# Interface changes in a minibinder designed against a CBS domain-containing protein

The target was a CBS domain-containing protein from Actinomycetota, and the sequence used may represent a single domain of it. The site was a largely helical surface, with a stretch of hydrophobic side chains bordered by glutamates and arginines. The binder was a 69-residue minibinder with three helices.

Target sequence: MKVKDIMTKRAVCIGPEASAQEAASKMRREKIGSLLVVNEEGKLLGIVTDRIIALDVAGKGLDPRQAKVNDFMEENIISISPEMDLAKAARLLEELEIRYLPVVRNDEVVGILSVSDIARFVQKFIDSIFVELTERVKKRERERR

Starting binder sequence: SRRRRRRRRRKIRIEMLKLFLEFLEEFDKLKEKVDDDDDDDLAKAILNSPKFQQKISKFKGLIKALKSV

Predicted structure:
């Protein structure tokens, strides 16, 4: 099972010249806590989070309309391949204690893998197995009579 | 408090990842015991595996706990 099988394919992104206010506004509209910073070619440059804006923009007394994402984004990013084994990716999330891993193919962002994606997958698996097994048991009980 | 809730949510997420890794390992062991072409045998193996059922139950509990925090 691969990262691409369960990842969120539509990563929400922003450009490096966007302001902190534009980034925060986009996070609010999309109801998410982080954005991938990508250039015009779709290459991953960094990540910005609501926590980074709170600490590095508001906390430093910078004007959020003037502070540019390129100036305060986190540039040290661990990314993964969509072809990476899902167990290996889950170990990375666990060991690094992070909520998200950007998924990159040929330097281009193709998605994000999160703990929520894993939880959703497991919940769907449990629901599907439970329904299937319950229907098979009920069918066998009817056939035995 | 908000700080206690954030710590609790983080701990739940980490435990979910550890449990997910155990889930994948146990699932692979059950698949090795059954014919690849027989879904009925896999279903029986799942029903008869107390370890697998325990992991499912624990995972459901963690999902519920995460929603309530």
């Amino acid at each position: 099972m691969k990262v691409k099988d369960i990842m969120t394919k539509r990563a929400v992104c922003i450009g490096p010249e966007a302001s902190a206010q534009e980034a925060a506004s986009k996070m609010r509209r999309e109801k998410i806590g982080s954005l991938l910073v990508v250039n015009e070619e779709g290459k991953l440059l960094g990540i910005v989070t609501d926590r980074i804006i709170a600490l590095d923009v508001a906390g430093k007394g910078l004007d959020p309309r003037q502070a540019k994402v390129n100036d305060f984004m986190e540039e040290n990013i661990i990314s993964i391949s969509p072809e990476m084994d899902l167990a290996k990716a889950a170990r990375l999330l666990e060991e690094l204690e992070i909520r998200y891993l950007p998924v990159v193919r040929n330097d281009e962002v193709v998605g994000i893998l999160s703990v929520s994606d894993i939880a959703r997958f497991v919940q769907k698996f449990i629901d599907s197995i439970f329904v299937e097994l319950t229907e098979r048991v009920k069918k066998r009980e009817r056939e035995r009579r | 408090s908000r700080r206690r809730r954030r710590r609790r949510r983080r701990k739940i997420r980490i435990e979910m990842l550890k449990l997910f890794l155990e889930f994948l390992e146990e699932f692979d062991k059950l698949k090795e015991k059954v014919d690849d072409d027989d879904d009925d045998d896999l279903a029986k193996a799942i029903l008869n595996s107390p370890k697998f059922q325990q992991k499912i139950s624990k995972f459901k509990g963690l999902i519920k706990a995460l929603k309530s925090v």

Every structure and binding outcome described here came from computational prediction, and none was measured. Each mutant was made from the best design available at that point, termed the parent. Changed residues always belong to the binder, and the residues they touch to the target.

## The hydrophobic face of helix 1 and its surroundings

The first mutant was R13V+F20D+A43H+K44M. Binder F20 lay among target L86, A90, I118, F121 and V122, while R13 touched R99 and V115, A43 touched L133, and K44 sat near the like-charged R140. Were the binder to take on these changes, the predicted result would be a large loss of binding. No reliable pose emerged. Placing a carboxylate in a hydrophobic pocket was the likeliest cause, although F20D was not tested alone.

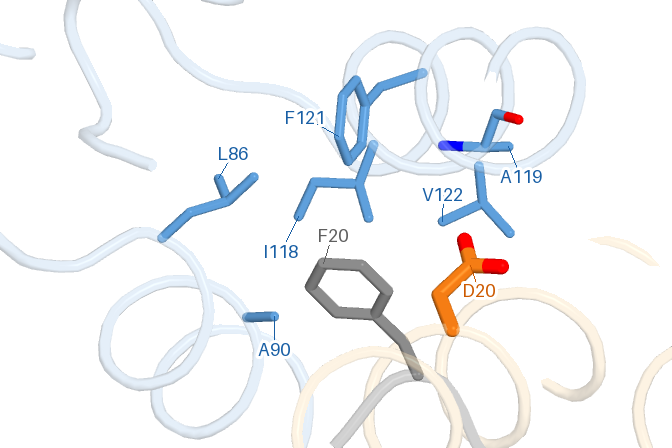
F20D is shown with the old side chain in gray, the new one in orange, and target L86, A90, I118, A119, F121 and V122 in blue. Only one of the repeated predictions is pictured each time, with dashes for its possible hydrogen bonds; only those that persist from model to model count as bonds in the text.

F20L+F52Y changed the same pocket residue together with F52, which rested on target F125 from helix 3. Owing to this pair, the modelled complex weakened greatly, and its geometry became uncertain. Leucine may have underfilled the pocket, or the tyrosine hydroxyl may have been poorly suited to nonpolar surroundings.

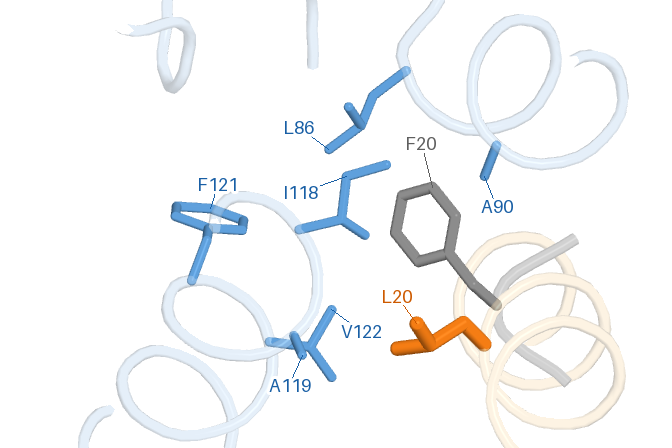
F20L is shown among target L86, A90, I118, F121 and V122.

In R13D+K18F, the original arginine lay against target R99 and V115, and the lysine against E94. Predicted affinity after these changes stood far below that of the parent, with no dependable pose. Aspartate might have been expected to attract R99, but both changes removed positive charge near the target's E94 and E97, which may have mattered more.

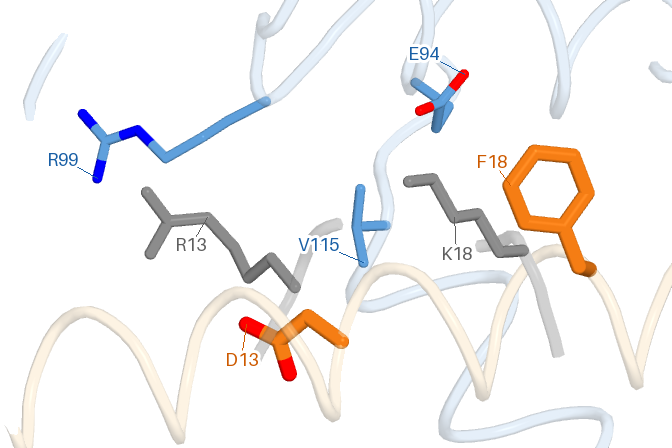
R13D+K18F is shown with target E94, R99 and V115.

L21W+F23L replaced a leucine that touched target A87, A90 and R91 and a phenylalanine that touched F125. When the pair was introduced, binding was predicted to weaken. The binder could not be placed with confidence. The rigid indole may have been too bulky for the flat surface formed by the alanines, though the loss of the ring at binder position 23 could also have contributed.

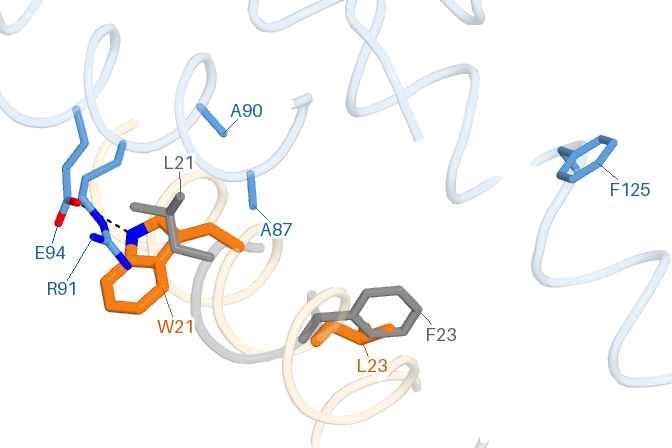
L21W+F23L is shown with target A87, A90, R91, E94 and F125.

F27D+K60E put acidic residues at positions that had contacted target F125 and I126, respectively. As a result, computed affinity decreased sharply, and no trustworthy arrangement was obtained. Both target partners were hydrophobic and probably offered nothing to compensate a carboxylate for the water it would lose.

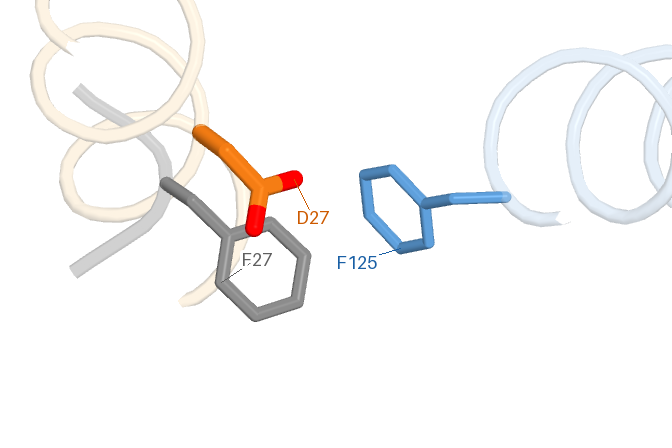
F27D is shown beside target F125.

F20L+L21W+D39G+K60M combined the earlier changes at the pocket and the A87/A90 surface with changes to D39, which grazed target R136, and K60, which lay on I126. Were the binder to adopt all four, the expected result would be a severe loss of binding. The pose was unresolved. F20L and L21W had each appeared in a weaker mutant already, making them plausible causes, and glycine may also have destabilized helix 2.

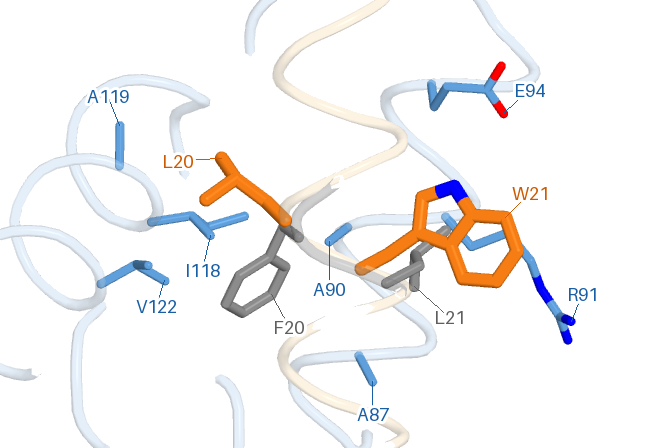
F20L+L21W is shown with target A87, A90, R91, I118 and V122.

## Contacts around target V122, F125 and I126

I56A+K60Q altered two helix 3 residues that both rested on target I126. Owing to these changes, the predicted complex strengthened, and this mutant replaced the starting design as the parent. A56 and Q60 both still touched I126, while binder A43 lost its contact with L133. A smaller side chain at position 56 may have let the helix settle more comfortably, but its effect was not separated from that of removing the lysine's charge.

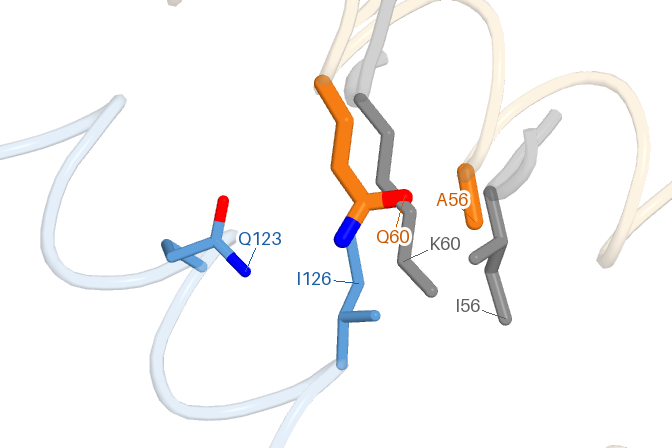
I56A+K60Q is shown with target Q123 and I126.

The next mutant was I14R+F23L+L24Q+F59R. In the parent, I14 touched target E97, F23 touched V122 and F125, L24 touched A87, and F59 touched A119 and V122. Modelled affinity after these changes stood below that of the parent. R14 formed salt bridges with E94 and E97, and R59 formed one with D127 while lying along V122 and I126. However, L23 only brushed V122, Q24 had no lasting contact, and binder L47, F52 and Q60 lost contacts with I129, F125 and I126, respectively. The salt bridges, and some new packing elsewhere, apparently did not make up for these losses.

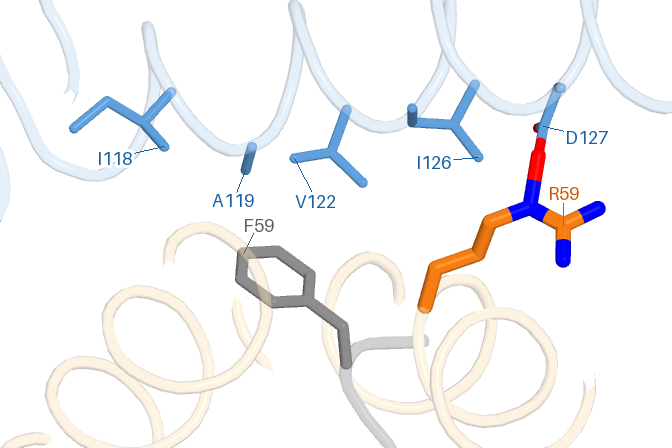
F59R is shown with target A119, V122, I126 and D127.

F23P+F52L removed two rings that contacted target F125, the first of which also touched V122. With this pair introduced, binding was predicted to weaken greatly, and no credible pose remained. Proline lacks a backbone amide hydrogen and probably disrupted helix 1, while leucine may have covered F125 less well.

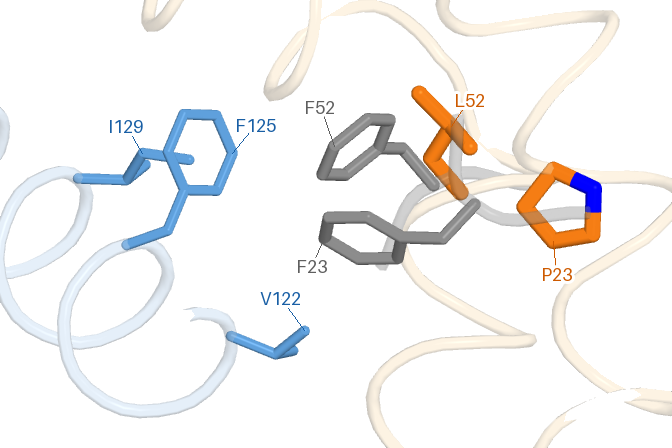
F23P+F52L is shown laid onto the parent's pose, with target V122, F125 and I129.

L21K+F59N exchanged the leucine on target A87, A90 and R91 and the phenylalanine on A119 and V122. As a result, predicted affinity fell steeply, leaving the binder's position uncertain. The short, polar asparagine was probably a poor match for that nonpolar patch, and the lysine's share in the loss could not be determined.

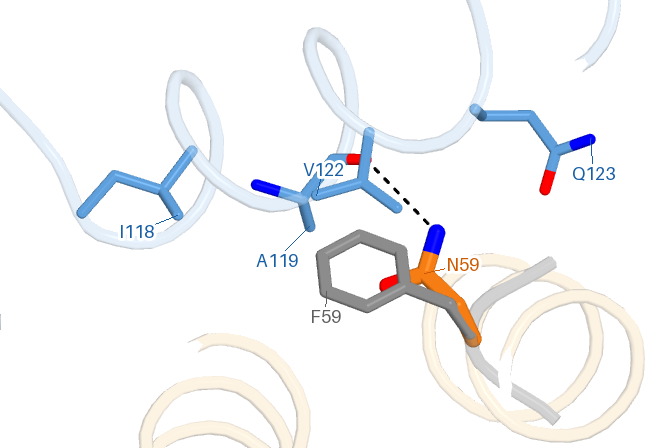
F59N is shown with target I118, A119, V122 and Q123.

A56I+I63L restored isoleucine where alanine touched target I126 and changed I63, which rested on A119. Were the parent to take on both, the computed result would be a loss of binding. I56 still contacted I126, but L63 only skimmed A119 and Q123, and binder F23 lost V122. This was consistent with a preference for a small residue at position 56, although poorer packing at position 63 could equally have explained it.

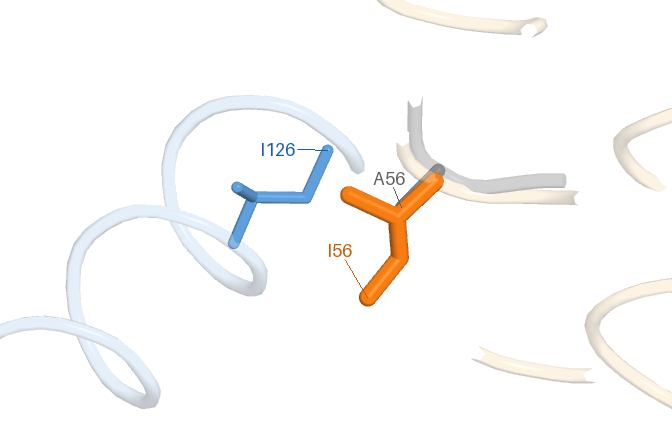
A56I is shown beside target I126.

## Helix 1 and the charged rim

In R13M+F27Y, the original arginine lay on target V115 and the like-charged R99, and the phenylalanine on F125. Owing to these changes, the modelled complex weakened. M13 and Y27 kept the same partners, and the close approach of like charges was gone, so the contacts did not explain the result.

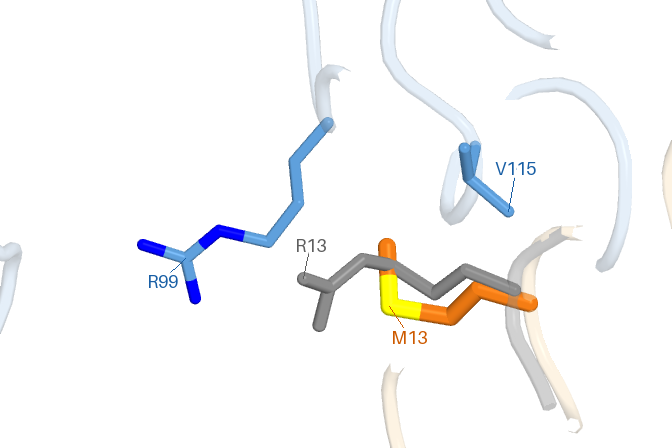
R13M is shown with target R99 and V115.

L21F+D40V changed the leucine facing target A87, A90 and R91 and a helix 2 aspartate in marginal contact with R136. Expected affinity after this pair stood far below that of the parent, and the pose was poorly defined. As with tryptophan, an aromatic ring may have fitted badly at position 21. Valine, a modest helix former, could also have disturbed helix 2.

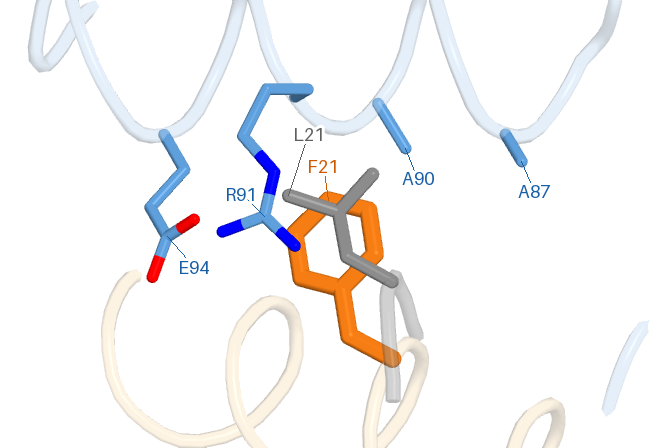
L21F is shown with target A87, A90, R91 and E94.

L21R+F23M changed the same leucine along with the phenylalanine on target V122 and F125. When these were introduced, binding was predicted to improve, and the mutant became the parent. R21 kept the contacts with A87, A90 and R91 and added a salt bridge to E94, despite the nearby charge of R91. M23 touched V122 but not F125. Arginine probably served two purposes, packing through its flexible aliphatic stem and pairing through its charged tip, although methionine may have shared in the gain.

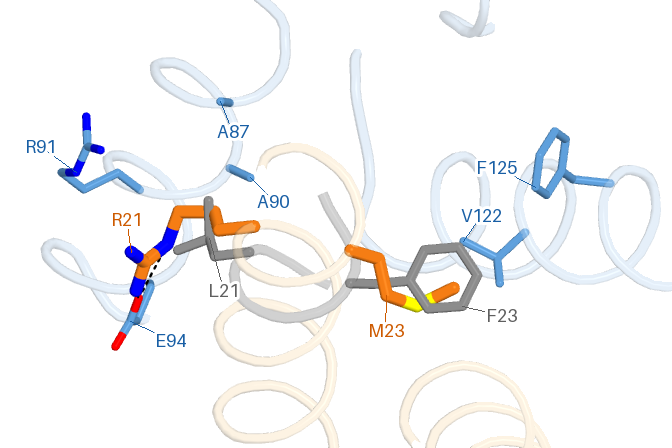
L21R+F23M is shown with target A87, A90, R91, E94, V122 and F125.

## The two flanks, around target E94 and L133

L24K+L47M replaced one leucine on target A87 and another, in helix 2, on I129, E132 and L133. As a result, computed affinity decreased greatly, and no convincing pose was found. Lysine may have been unsuitable against the nonpolar A87. This agreed with the earlier loss of contact by glutamine at position 24, but neither change was examined alone.

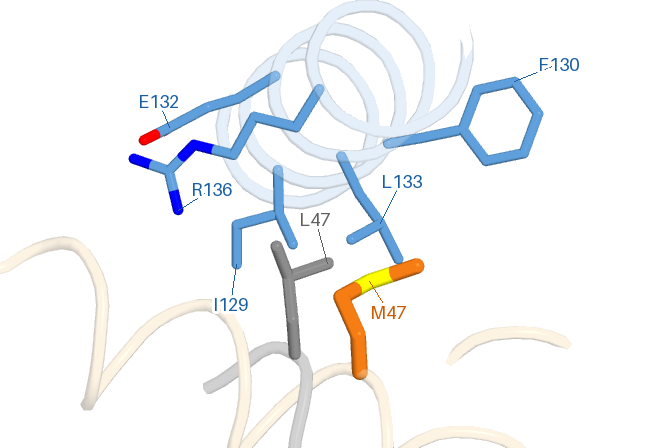
L47M is shown with target I129, F130, E132, L133 and R136.

R10K+L17V+K18R+L47M made four conservative changes. Binder R10 had formed a salt bridge with target E97, L17 had touched A90, L93, E94 and V115, K18 had touched E94, and L47 had touched I129, E132 and L133. Were the binder to carry this set, the predicted result would be weaker binding. K10 kept the salt bridge, R18 added one to E94, and V17 retained its partners, but M47 lost E132 and binder R21 lost A90. Despite some new contacts elsewhere, the shorter, β-branched valine may have filled its site less well. L47M, now present in two weaker mutants, was another candidate.

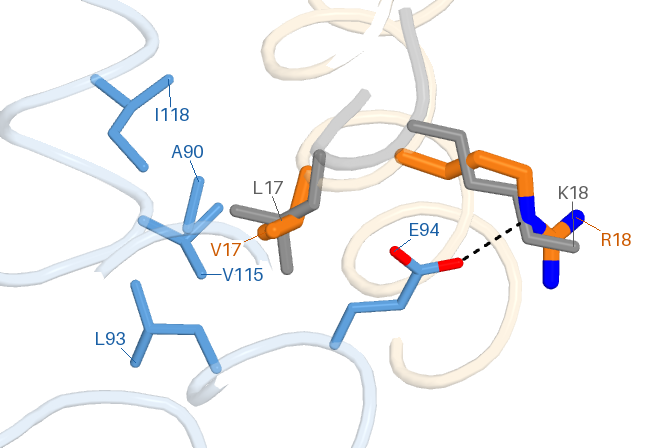
L17V+K18R is shown with target A90, L93, E94, V115 and I118.

R21Q+F59L replaced the arginine paired with target E94 and the phenylalanine on A119 and V122. With these changes, the modelled complex stayed about as strong as before, and the parent was retained. Q21 lay on A90 and R91 and hydrogen-bonded to R91 and E94, while L59 kept only V122, and several other contacts shifted. Hydrogen bonds may have substituted for the salt bridge, with leucine preserving enough hydrophobic surface at position 59.

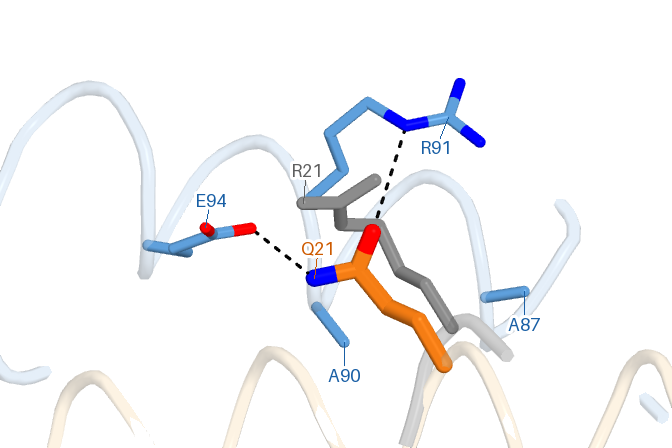
R21Q is shown with target A87, A90, R91 and E94.

In K29R+D36P+I46L+L47R, neither K29 nor the loop residue D36 had made sustained contact with the target, whereas I46 had touched I129, and L47 had touched I129, E132 and L133. Predicted affinity after these changes stood above that of the parent, and all four were carried forward. L46 reached F125 as well as I129, R47 lay along I129, F130 and L133 without a salt bridge, and binder Q53 gained F130. Broader coverage of the target's aromatic residues was a likely reason, and proline may also have stiffened the loop.

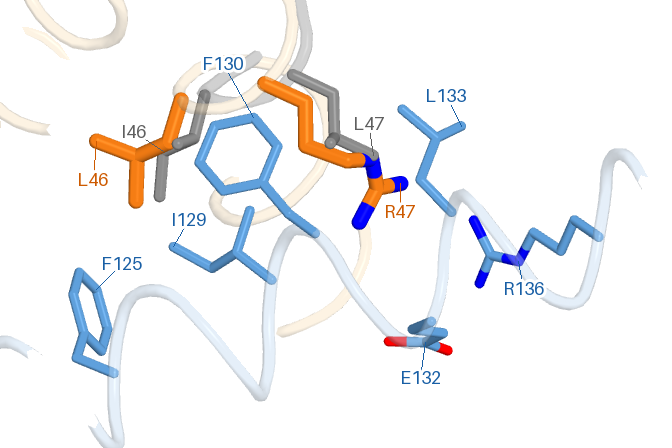
I46L+L47R is shown with target F125, I129, F130, E132 and L133.

L17S+M23I changed the leucine set among target A90, L93, E94 and V115 and the methionine, which now touched V122 and I126. Once both were introduced, binding was predicted to weaken severely, and the binder had no well-defined placement. The small, polar serine probably left a hydrophobic site unfilled, and isoleucine may have lacked methionine's flexible reach.

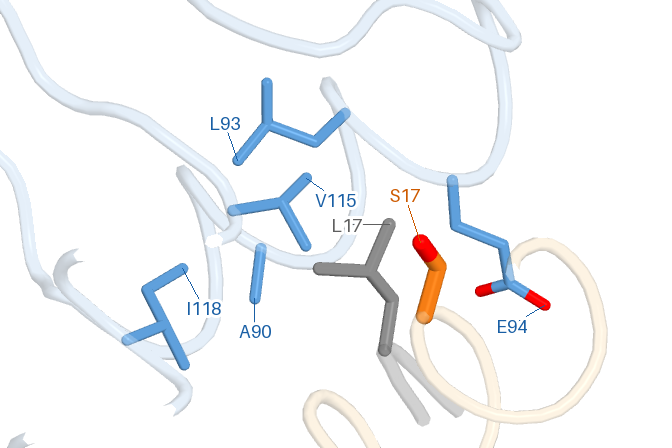
L17S is shown with target A90, L93, E94, V115 and I118.

## The interface as a whole

The best design carried L21R+F23M+K29R+D36P+I46L+L47R+I56A+K60Q. It was predicted to bind far better than the starting design, and its interface was modelled with confidence.

Final binder sequence: SRRRRRRRRRKIRIEMLKLFREMLEEFDRLKEKVDPDDDDDLAKALRNSPKFQQKASKFQGLIKALKSV

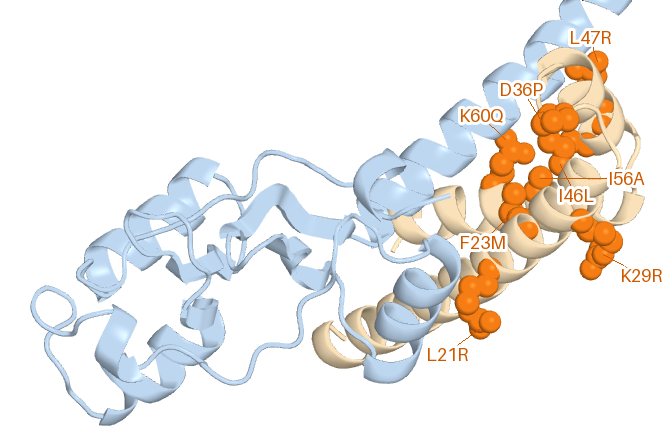
The whole final complex is shown with the target in pale blue, the binder in pale orange, and side chains that differ from the start as orange spheres.

Because every mutant combined changes, the preferences of individual positions remained inferences. The predictions favored a hydrophobic core on helix 1, with binder L17 against target A90, L93 and V115, F20 in the pocket bounded by L86, I118 and F121, L24 on A87, and F27 on F125. At the rim, they favored basic residues facing target E94 and E97. Binder position 21 was best served by a flexible side chain able both to pack and to bond with E94, such as arginine or glutamine, and position 23 by methionine.

On helices 2 and 3, the predictions favored binder L46, R47 and F52 covering the target patch of F125, I129, F130 and L133. They also favored a small A56 and a neutral Q60 beside target I126, phenylalanine or leucine at position 59, and I63 on A119. The features to avoid were acidic residues facing hydrophobic surface, smaller side chains at positions 17 and 20, aromatic rings at 21, polar residues at 24 and 59, and proline within helix 1. Extra salt bridges did not improve predicted binding in mutants that also gave up hydrophobic bulk at several interface positions.